Designing a minibinder against a leucine-rich repeat protein

The target was a leucine-rich repeat domain-containing protein from Bacillota.

Target sequence: MYEHGGLTELIIPANITAIGEKAFVDQHITNVTLPETLTTLGTYIFMGCPYLSRARVECATVPGFCFVSTPLRSLTLSHNVTKVCAHMINYTPIQEITYEGTLAEWAAVTKESNWDGNSSTAPGNMHKVICLDGYMQYDTETHEWTEVRE

Starting binder sequence: QSVLEKFIDKLDKIADKLDFENPEHQRIFRAIARLIAELYENGEEGEDEIEDENGEIKTLRLTKEKAEKVLEDEEGSSPESQLKKILEILQQ

Folding the sequences together gives this model.
């Protein structure tokens, strides 16, 4: 764990392939990158980190409950992401995610129930997924994601 | 719809009405979310600890029976009151 100029970035070495559940619960980190080399991830790894505002995921899966109850406002998913798991961002202020692939590639990403923190009774805050060729927009009245191509 | 999914729906509804900049609300939802994650993973119960404002450690336990008890409570009260009542049930 490194601190630099008031930022506490968690550096995960490239030779690490696994992170267990609870590994960084309540840690005082501000930003993290989950590198492409991770193949085994526990749930709720960063749950409750009180200063974690920015995250990047380069591995295949965003695990369940990963960022729950953090002040997350920026989440970038690389094109390597193929699965987003249940409740990954619930109880965060995040309003949009950036996916570094196309809308077609995003459509192919597996999405578990309540991956986005939205429901018909509790729409949450995250209503946009920005892709390379447009964005997805959540409609709080119909409770559906729709494409907007650019 | 399962009892646990109904419990999560109720929590999501409460969370939409709360001030997420309030650190006490953040701590409570963080603790409850951990219980839910554990119950999803093992199918039996979730157990965790929460530290209150005075540094005292309280044990929380979520089971299907406690989730049912939470769902029996009246929804007409404030979100803060509903959350406090949920915590009381989880501490029993």
């Amino acid at each position: 764990m490194y601190e630099h100029g008031g930022l506490t970035e968690l550096i995960i070495p490239a030779n690490i392939t696994a992170i267990g559940e609870k590994a960084f619960v309540d840690q005082h980190i501000t930003n993290v990158t989950l590198p492409e080399t991770l193949t085994t991830l526990g749930t709720y790894i960063f749950m409750g980190c009180p200063y974690l505002s920015r995250a990047r995921v380069e591995c295949a899966t965003v695990p369940g409950f990963c960022f729950v109850s953090t002040p997350l406002r920026s989440l970038t998913l690389s094109h390597n992401v193929t699965k987003v798991c249940a409740h990954m961002i619930n109880y965060t202020p995040i309003q949009e995610i950036t996916y570094e692939g196309t809308l077609a590639e995003w459509a192919a990403v597996t999405k578990e129930s309540n991956w986005d923190g939205n429901s018909s009774t509790a729409p949450g805050n995250m209503h946009k997924v920005i892709c390379l060729d447009g964005y997805m927009q959540y409609d709080t009245e119909t409770h559906e994601w729709t494409e907007v191509r650019e | 719809q399962s009892v646990l999914e109904k419990f999560i729906d109720k929590l999501d509804k409460i969370a939409d009405k709360l001030d997420f900049e309030n650190p006490e609300h953040q701590r409570i939802f963080r603790a409850i979310a951990r219980l839910i994650a554990e119950l999803y993973e093992n199918g039996e119960e979730g157990e965790d600890e929460i530290e209150d404002e005075n540094g005292e450690i309280k044990t929380l336990r979520l089971t299907k029976e406690k989730a049912e008890k939470v769902l029996e409570d009246e929804e007409g009260s404030s979100p803060e009151s509903q959350l406090k009542k949920i915590l009381e049930i989880l501490q029993q």

Every structure described here, and every gain, loss or tie in binding, was computed rather than measured.

1. With Asp12Lys in helix 1 and Glu21Ser in a loop, the binder's predicted interaction lost strength against the starting design. Neither version could be placed reliably on the target, so no contact explained the loss. The starting design remained the parent.

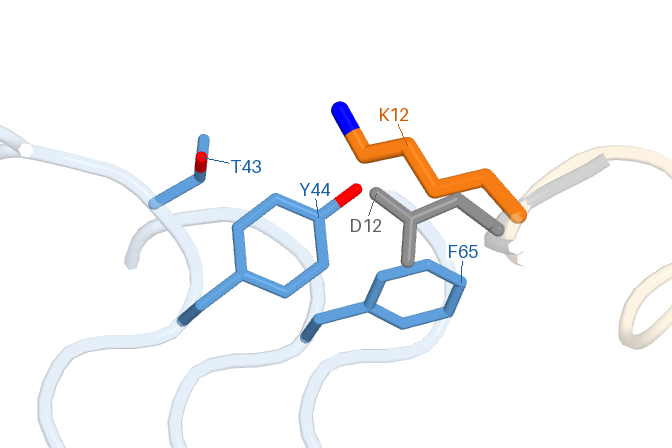
Asp12Lys near target Thr43, Tyr44 and Phe65, with the old binder laid onto the new pose; in close-ups the old side chain is gray, the new one orange and target residues blue. Throughout, dashed lines are the polar contacts of just the one model drawn; the text counts only contacts that most of the models share.

2. One would expect the variant with Asp16Asn and Asp73Ile to bind far more tightly than the parent. A defined pose emerged, in which Asn16 of helix 1 hydrogen-bonded to the backbone of target Gly117 and Ala122 and lay against Ala122, Pro123 and Gly124. An amide can donate hydrogen bonds to backbone carbonyls, which a carboxylate cannot. That may explain the gain, since Ile73, in a binder loop, made no lasting contact, but the edits were not separated. This variant became the parent.

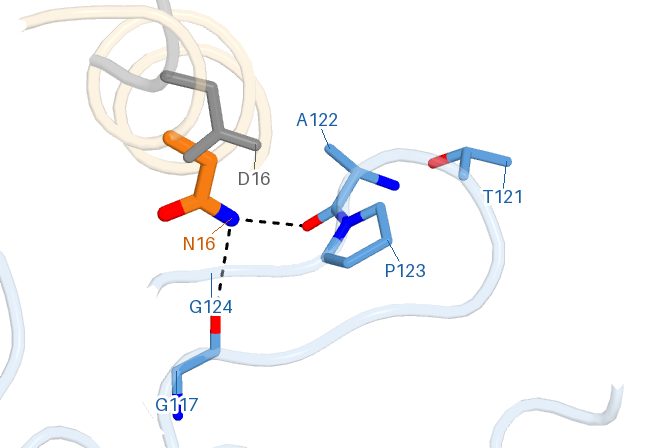
Asp16Asn beside target Gly117 and Thr121 through Gly124.

3. Taken together, Phe20His, Phe29Ile and Ile86Ala appeared to disfavor binding strongly in the prediction. His20, in the loop, kept phenylalanine's contacts with target Tyr91, Thr92 and Pro93 and added a hydrogen bond to Asn125. Ile29, in helix 2, still met target Tyr91 but lost the backbone hydrogen bond to Ser69. Position 86 lay away from the target, although shortening it may have loosened the binder's fold. The parent was kept.

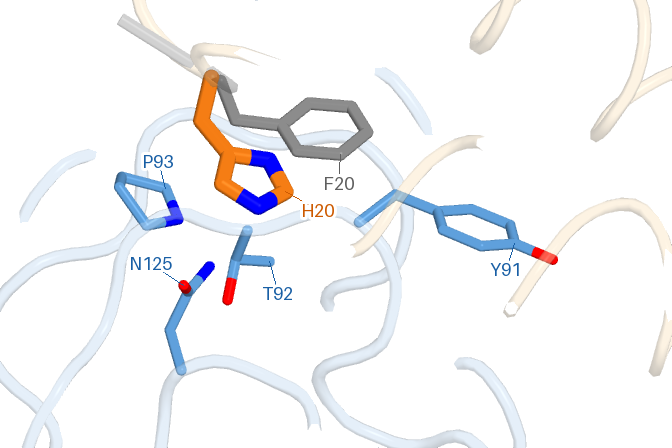
Phe20His with target Tyr91, Thr92, Pro93 and Asn125.

4. Under Lys13Phe and Phe29Arg, predicted affinity fell sharply. Lys13 had rested on target Ala122, whereas Phe13 only grazed it and Thr121. Arg29 kept the backbone bond to target Ser69 but left Tyr91. Binder Asn16 also lost its hydrogen bonds, suggesting a disturbance beyond the edited sites. Neither edit was retained.

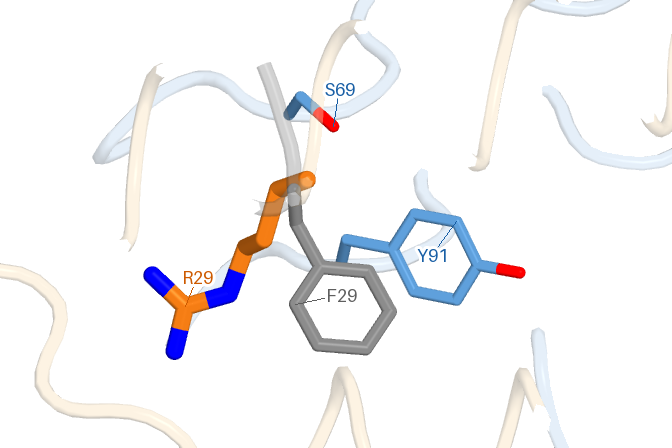
Phe29Arg with target Ser69 and Tyr91.

5. Versus the parent, the variant with Phe29Arg and Glu38Ser was predicted to be much the weaker binder. This time Arg29 stayed on target Tyr91 but lost the bond to Ser69. Ser38, in helix 2, gave up glutamate's faint contact with target Lys22. Binder Asn16 again lost its bond to target Gly117, a possible common cause with round 4. The parent stood.

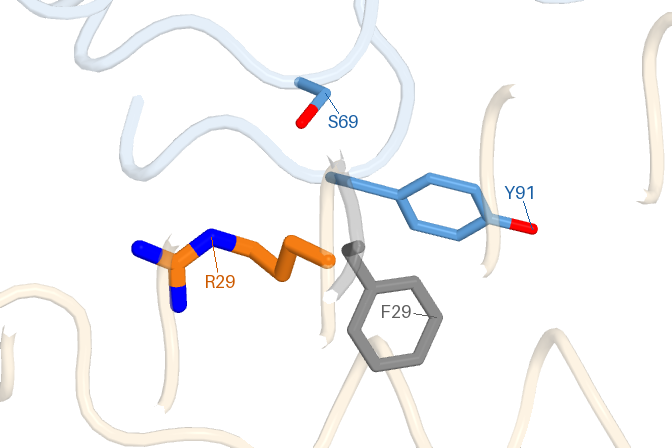
Phe29Arg beside target Ser69 and Tyr91.

6. Introducing Asn16Tyr, Ala33Tyr and Ala37Glu greatly decreased predicted affinity. Tyr16 lay on target Gly124 and Asn125 without asparagine's hydrogen bonds. In helix 2, both alanines had touched target Met47. Tyr33 reached instead to Phe65, Val68, Asn90 and Tyr91, while Glu37 formed a salt bridge with target Lys22 but approached the like-charged target Glu21. The larger side chains may have unseated the helix, as binder Phe29 and Arg30 both lost contact with target Ser69. The edits were discarded.

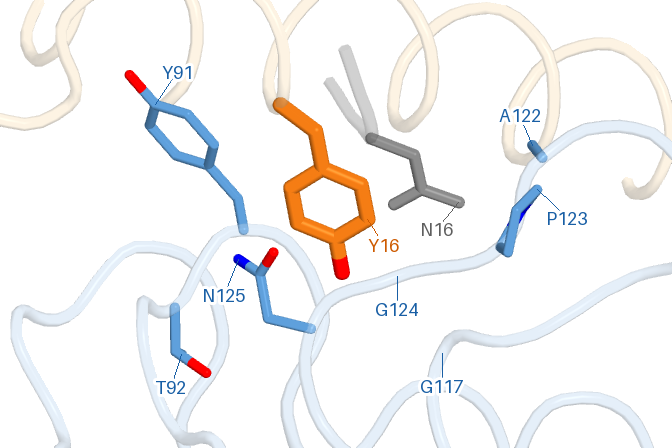
Asn16Tyr among target Tyr91, Thr92, Gly117 and Ala122 through Asn125.

7. With Asp9Tyr and Asn16Leu, the modelled interaction lost much of the parent's strength, and no reliable pose remained. Asp9 had only brushed target Asn114, whereas Asn16 had bonded to the target's backbone. Leucine resembles asparagine in size, but its side chain cannot hydrogen-bond, making it the likelier cause. The parent was unchanged.

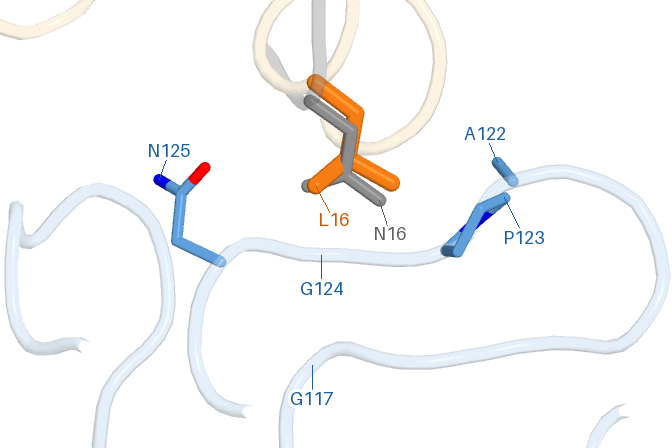
Asn16Leu with target Gly117 and Ala122 through Asn125.

8. One would expect the variant with Leu11Thr, Asp12Asn and Ala15Ser to bind far more tightly than the parent. All three helix 1 residues met target Tyr91. Leu11 had hardly reached it, but Thr11 packed against it and hydrogen-bonded to it, while Ser15 kept alanine's contact. Asp12 had hydrogen-bonded to Tyr91; Asn12 packed against target Asn90 and Tyr91 and bonded to the backbone of Tyr91 and Gly117. The pose shifted, and binder Asn16 traded its earlier bonds for a backbone bond to target Asn125. Small, neutral polar groups seemed to suit this patch, though no edit could be credited alone. This variant became the parent.

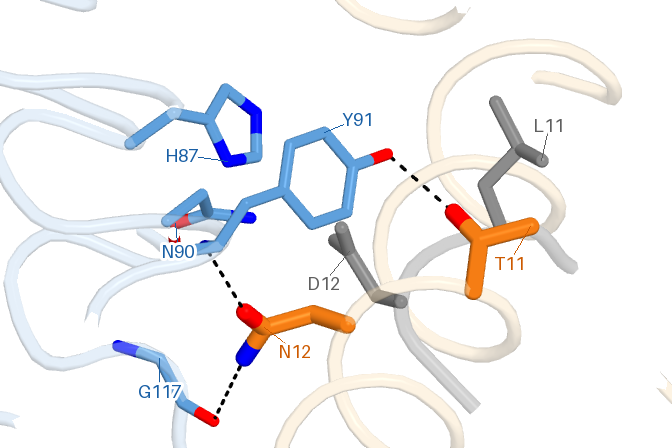
Asp12Asn and Leu11Thr with target His87, Asn90, Tyr91 and Gly117.

9. Taken together, Ala33Thr and Tyr40Trp appeared to disfavor binding in the model. Thr33 kept alanine's contacts with target Met47 and Val68 and added a hydrogen bond to Ser69. Tyr40 had packed against target Phe65, but Trp40 only skimmed it and Tyr44. Binder Arg30, Ile32 and Ile36 also lost contacts, suggesting that added bulk lifted helix 2. The parent was kept.

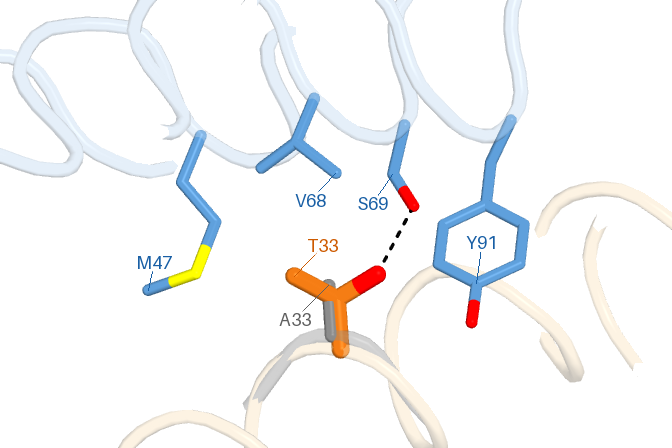
Ala33Thr with target Met47, Val68, Ser69 and Tyr91.

10. Under Glu21Tyr, Phe29Leu and Ile36Val, predicted affinity went down. Tyr21 replaced a salt bridge to target Arg73 with a hydrogen bond and packing. Leu29 left target Tyr91 and scarcely reached Ser69, and the shorter Val36 largely withdrew from Phe65 and Tyr91. Poorer coverage of these aromatic rings, the lost charge pair, or both could account for the decline. None was carried forward.

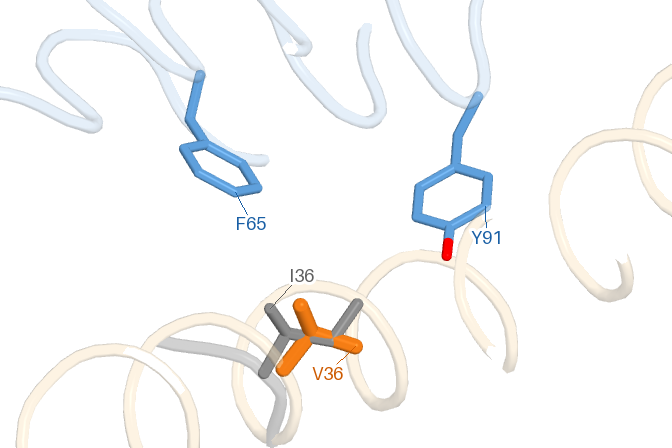
Ile36Val with target Phe65 and Tyr91.

11. Versus the parent, the variant with Asp9Asn, Phe29Arg and Asp48Ala was predicted to be about as good a binder. Position 9 stayed peripheral, and position 48, in a binder strand, stayed off the target. Arg29 preserved both the backbone bond to target Ser69 and the packing on Tyr91, where its long aliphatic stem may have stood in for the ring. The parent stood.

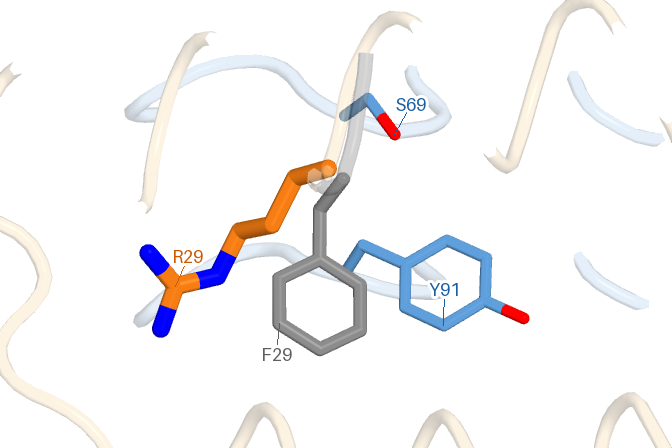
Phe29Arg near target Ser69 and Tyr91.

12. Introducing Asn12Tyr and Arg30Glu greatly decreased predicted affinity. Tyr12 still packed against target Asn90 and Tyr91, but exchanged the bonds to the Tyr91 and Gly117 backbone for one to Ile89. In helix 2, Glu30 kept arginine's contact with target Gly48, lost Ser69 and brought a negative charge near target Asp26. The binder's Glu21 also lost its salt bridge. Either the altered hydrogen bonding or charge repulsion could have been responsible, and both edits were dropped.

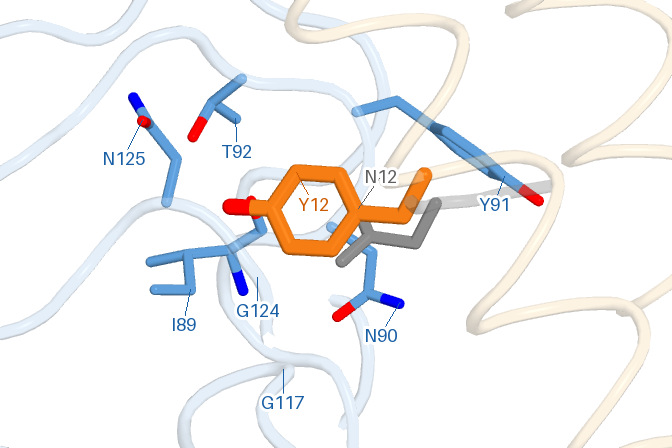
Asn12Tyr among target Ile89 through Thr92, Gly117, Gly124 and Asn125.

13. With Phe29Arg, Ile32Trp and Ser81Glu, the modelled interaction roughly kept the parent's strength. Arg29 again held target Ser69 and Tyr91. Trp32 packed on Tyr91 as isoleucine had, so the larger side chain found no new partner, and position 81 in helix 4 remained out of contact. The parent was retained.

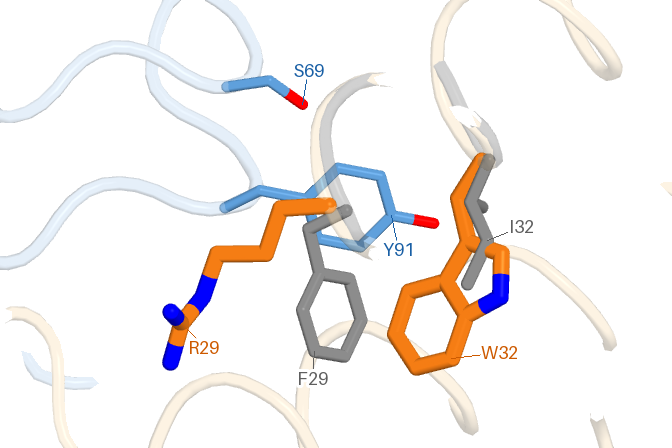
Phe29Arg and Ile32Trp with target Ser69 and Tyr91.

14. One would expect the variant with Glu5Asp, Phe20Tyr and Ala33Leu to bind far more weakly than the parent. The shorter Asp5 lost glutamate's hydrogen bond to target His87. Tyr20 bonded to the backbone of target Thr70 and stayed on Pro71 and Pro93, but left Thr92. Leu33 met the same target residues as alanine, Met47 and Val68. Binder Ile8 and Ser15 lost packing, so the extra bulk may have displaced helix 1. The edits were discarded.

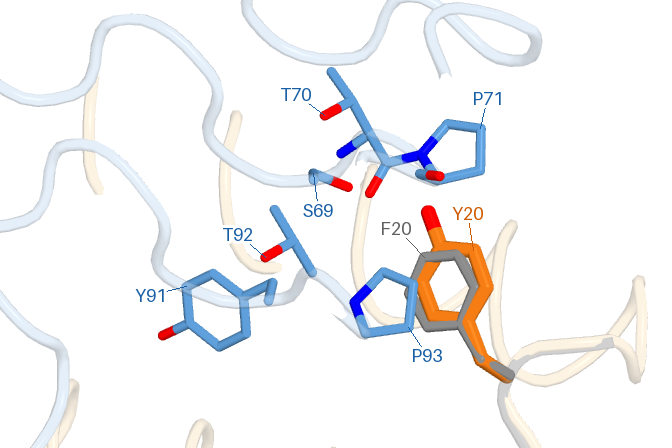
Phe20Tyr with target Ser69 through Pro71 and Tyr91 through Pro93.

15. Taken together, Lys13Phe and Phe29Arg appeared roughly neutral for predicted binding. Phe13 kept lysine's contact with target Ala122 and added Pro123, while Arg29 held Ser69 and Tyr91. The same pair had been very costly in round 4, which suggests that the remodelled helix 1 made the interface more tolerant. The parent was kept.

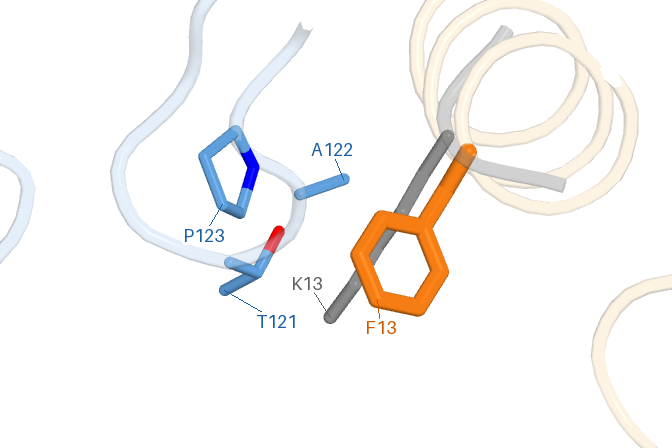
Lys13Phe with target Thr121, Ala122 and Pro123.

The best design was that of round 8, carrying Leu11Thr, Asp12Asn, Ala15Ser, Asp16Asn and Asp73Ile. It had a confidently modelled interface and was predicted to bind far better than the starting design.

Final binder sequence: QSVLEKFIDKTNKISNKLDFENPEHQRIFRAIARLIAELYENGEEGEDEIEDENGEIKTLRLTKEKAEKVLEIEEGSSPESQLKKILEILQQ

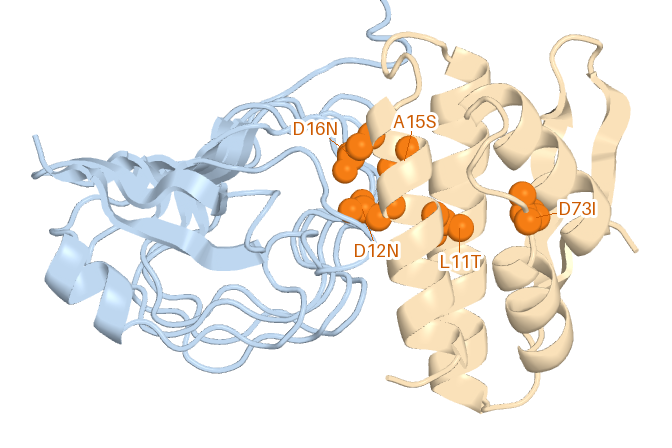
The whole final complex, with the target pale blue, the binder pale orange and side chains that differ from the start as orange spheres.

The predictions favored a binder that surrounded target Tyr91 and engaged the neighboring loops. On helix 1, this meant small, neutral polar residues at 11, 12, 15 and 16, with Asn12 bonding to the target's backbone and Glu5 reaching target His87. Nonpolar side chains supplied the packing: binder Phe20 lay against target Pro71 and Pro93, and binder Ile8, Ile32, Ile36 and Tyr40 covered target Phe65 and Tyr91. Alanines at 33 and 37 fitted against target Met47. At the edges, binder Glu21, Arg34 and Glu41 paired with target Arg73, Asp26 and Lys22, respectively. Position 29 accepted phenylalanine or, after round 8, arginine, keeping contact with target Ser69 and Tyr91.

The predictions argued against bulky or nonpolar replacements for Asn12 and Asn16, larger residues at 33, a shorter one at 36, and acids at 30 or 37 near the target's own acids. These cautions remained inferences, because every round combined several edits.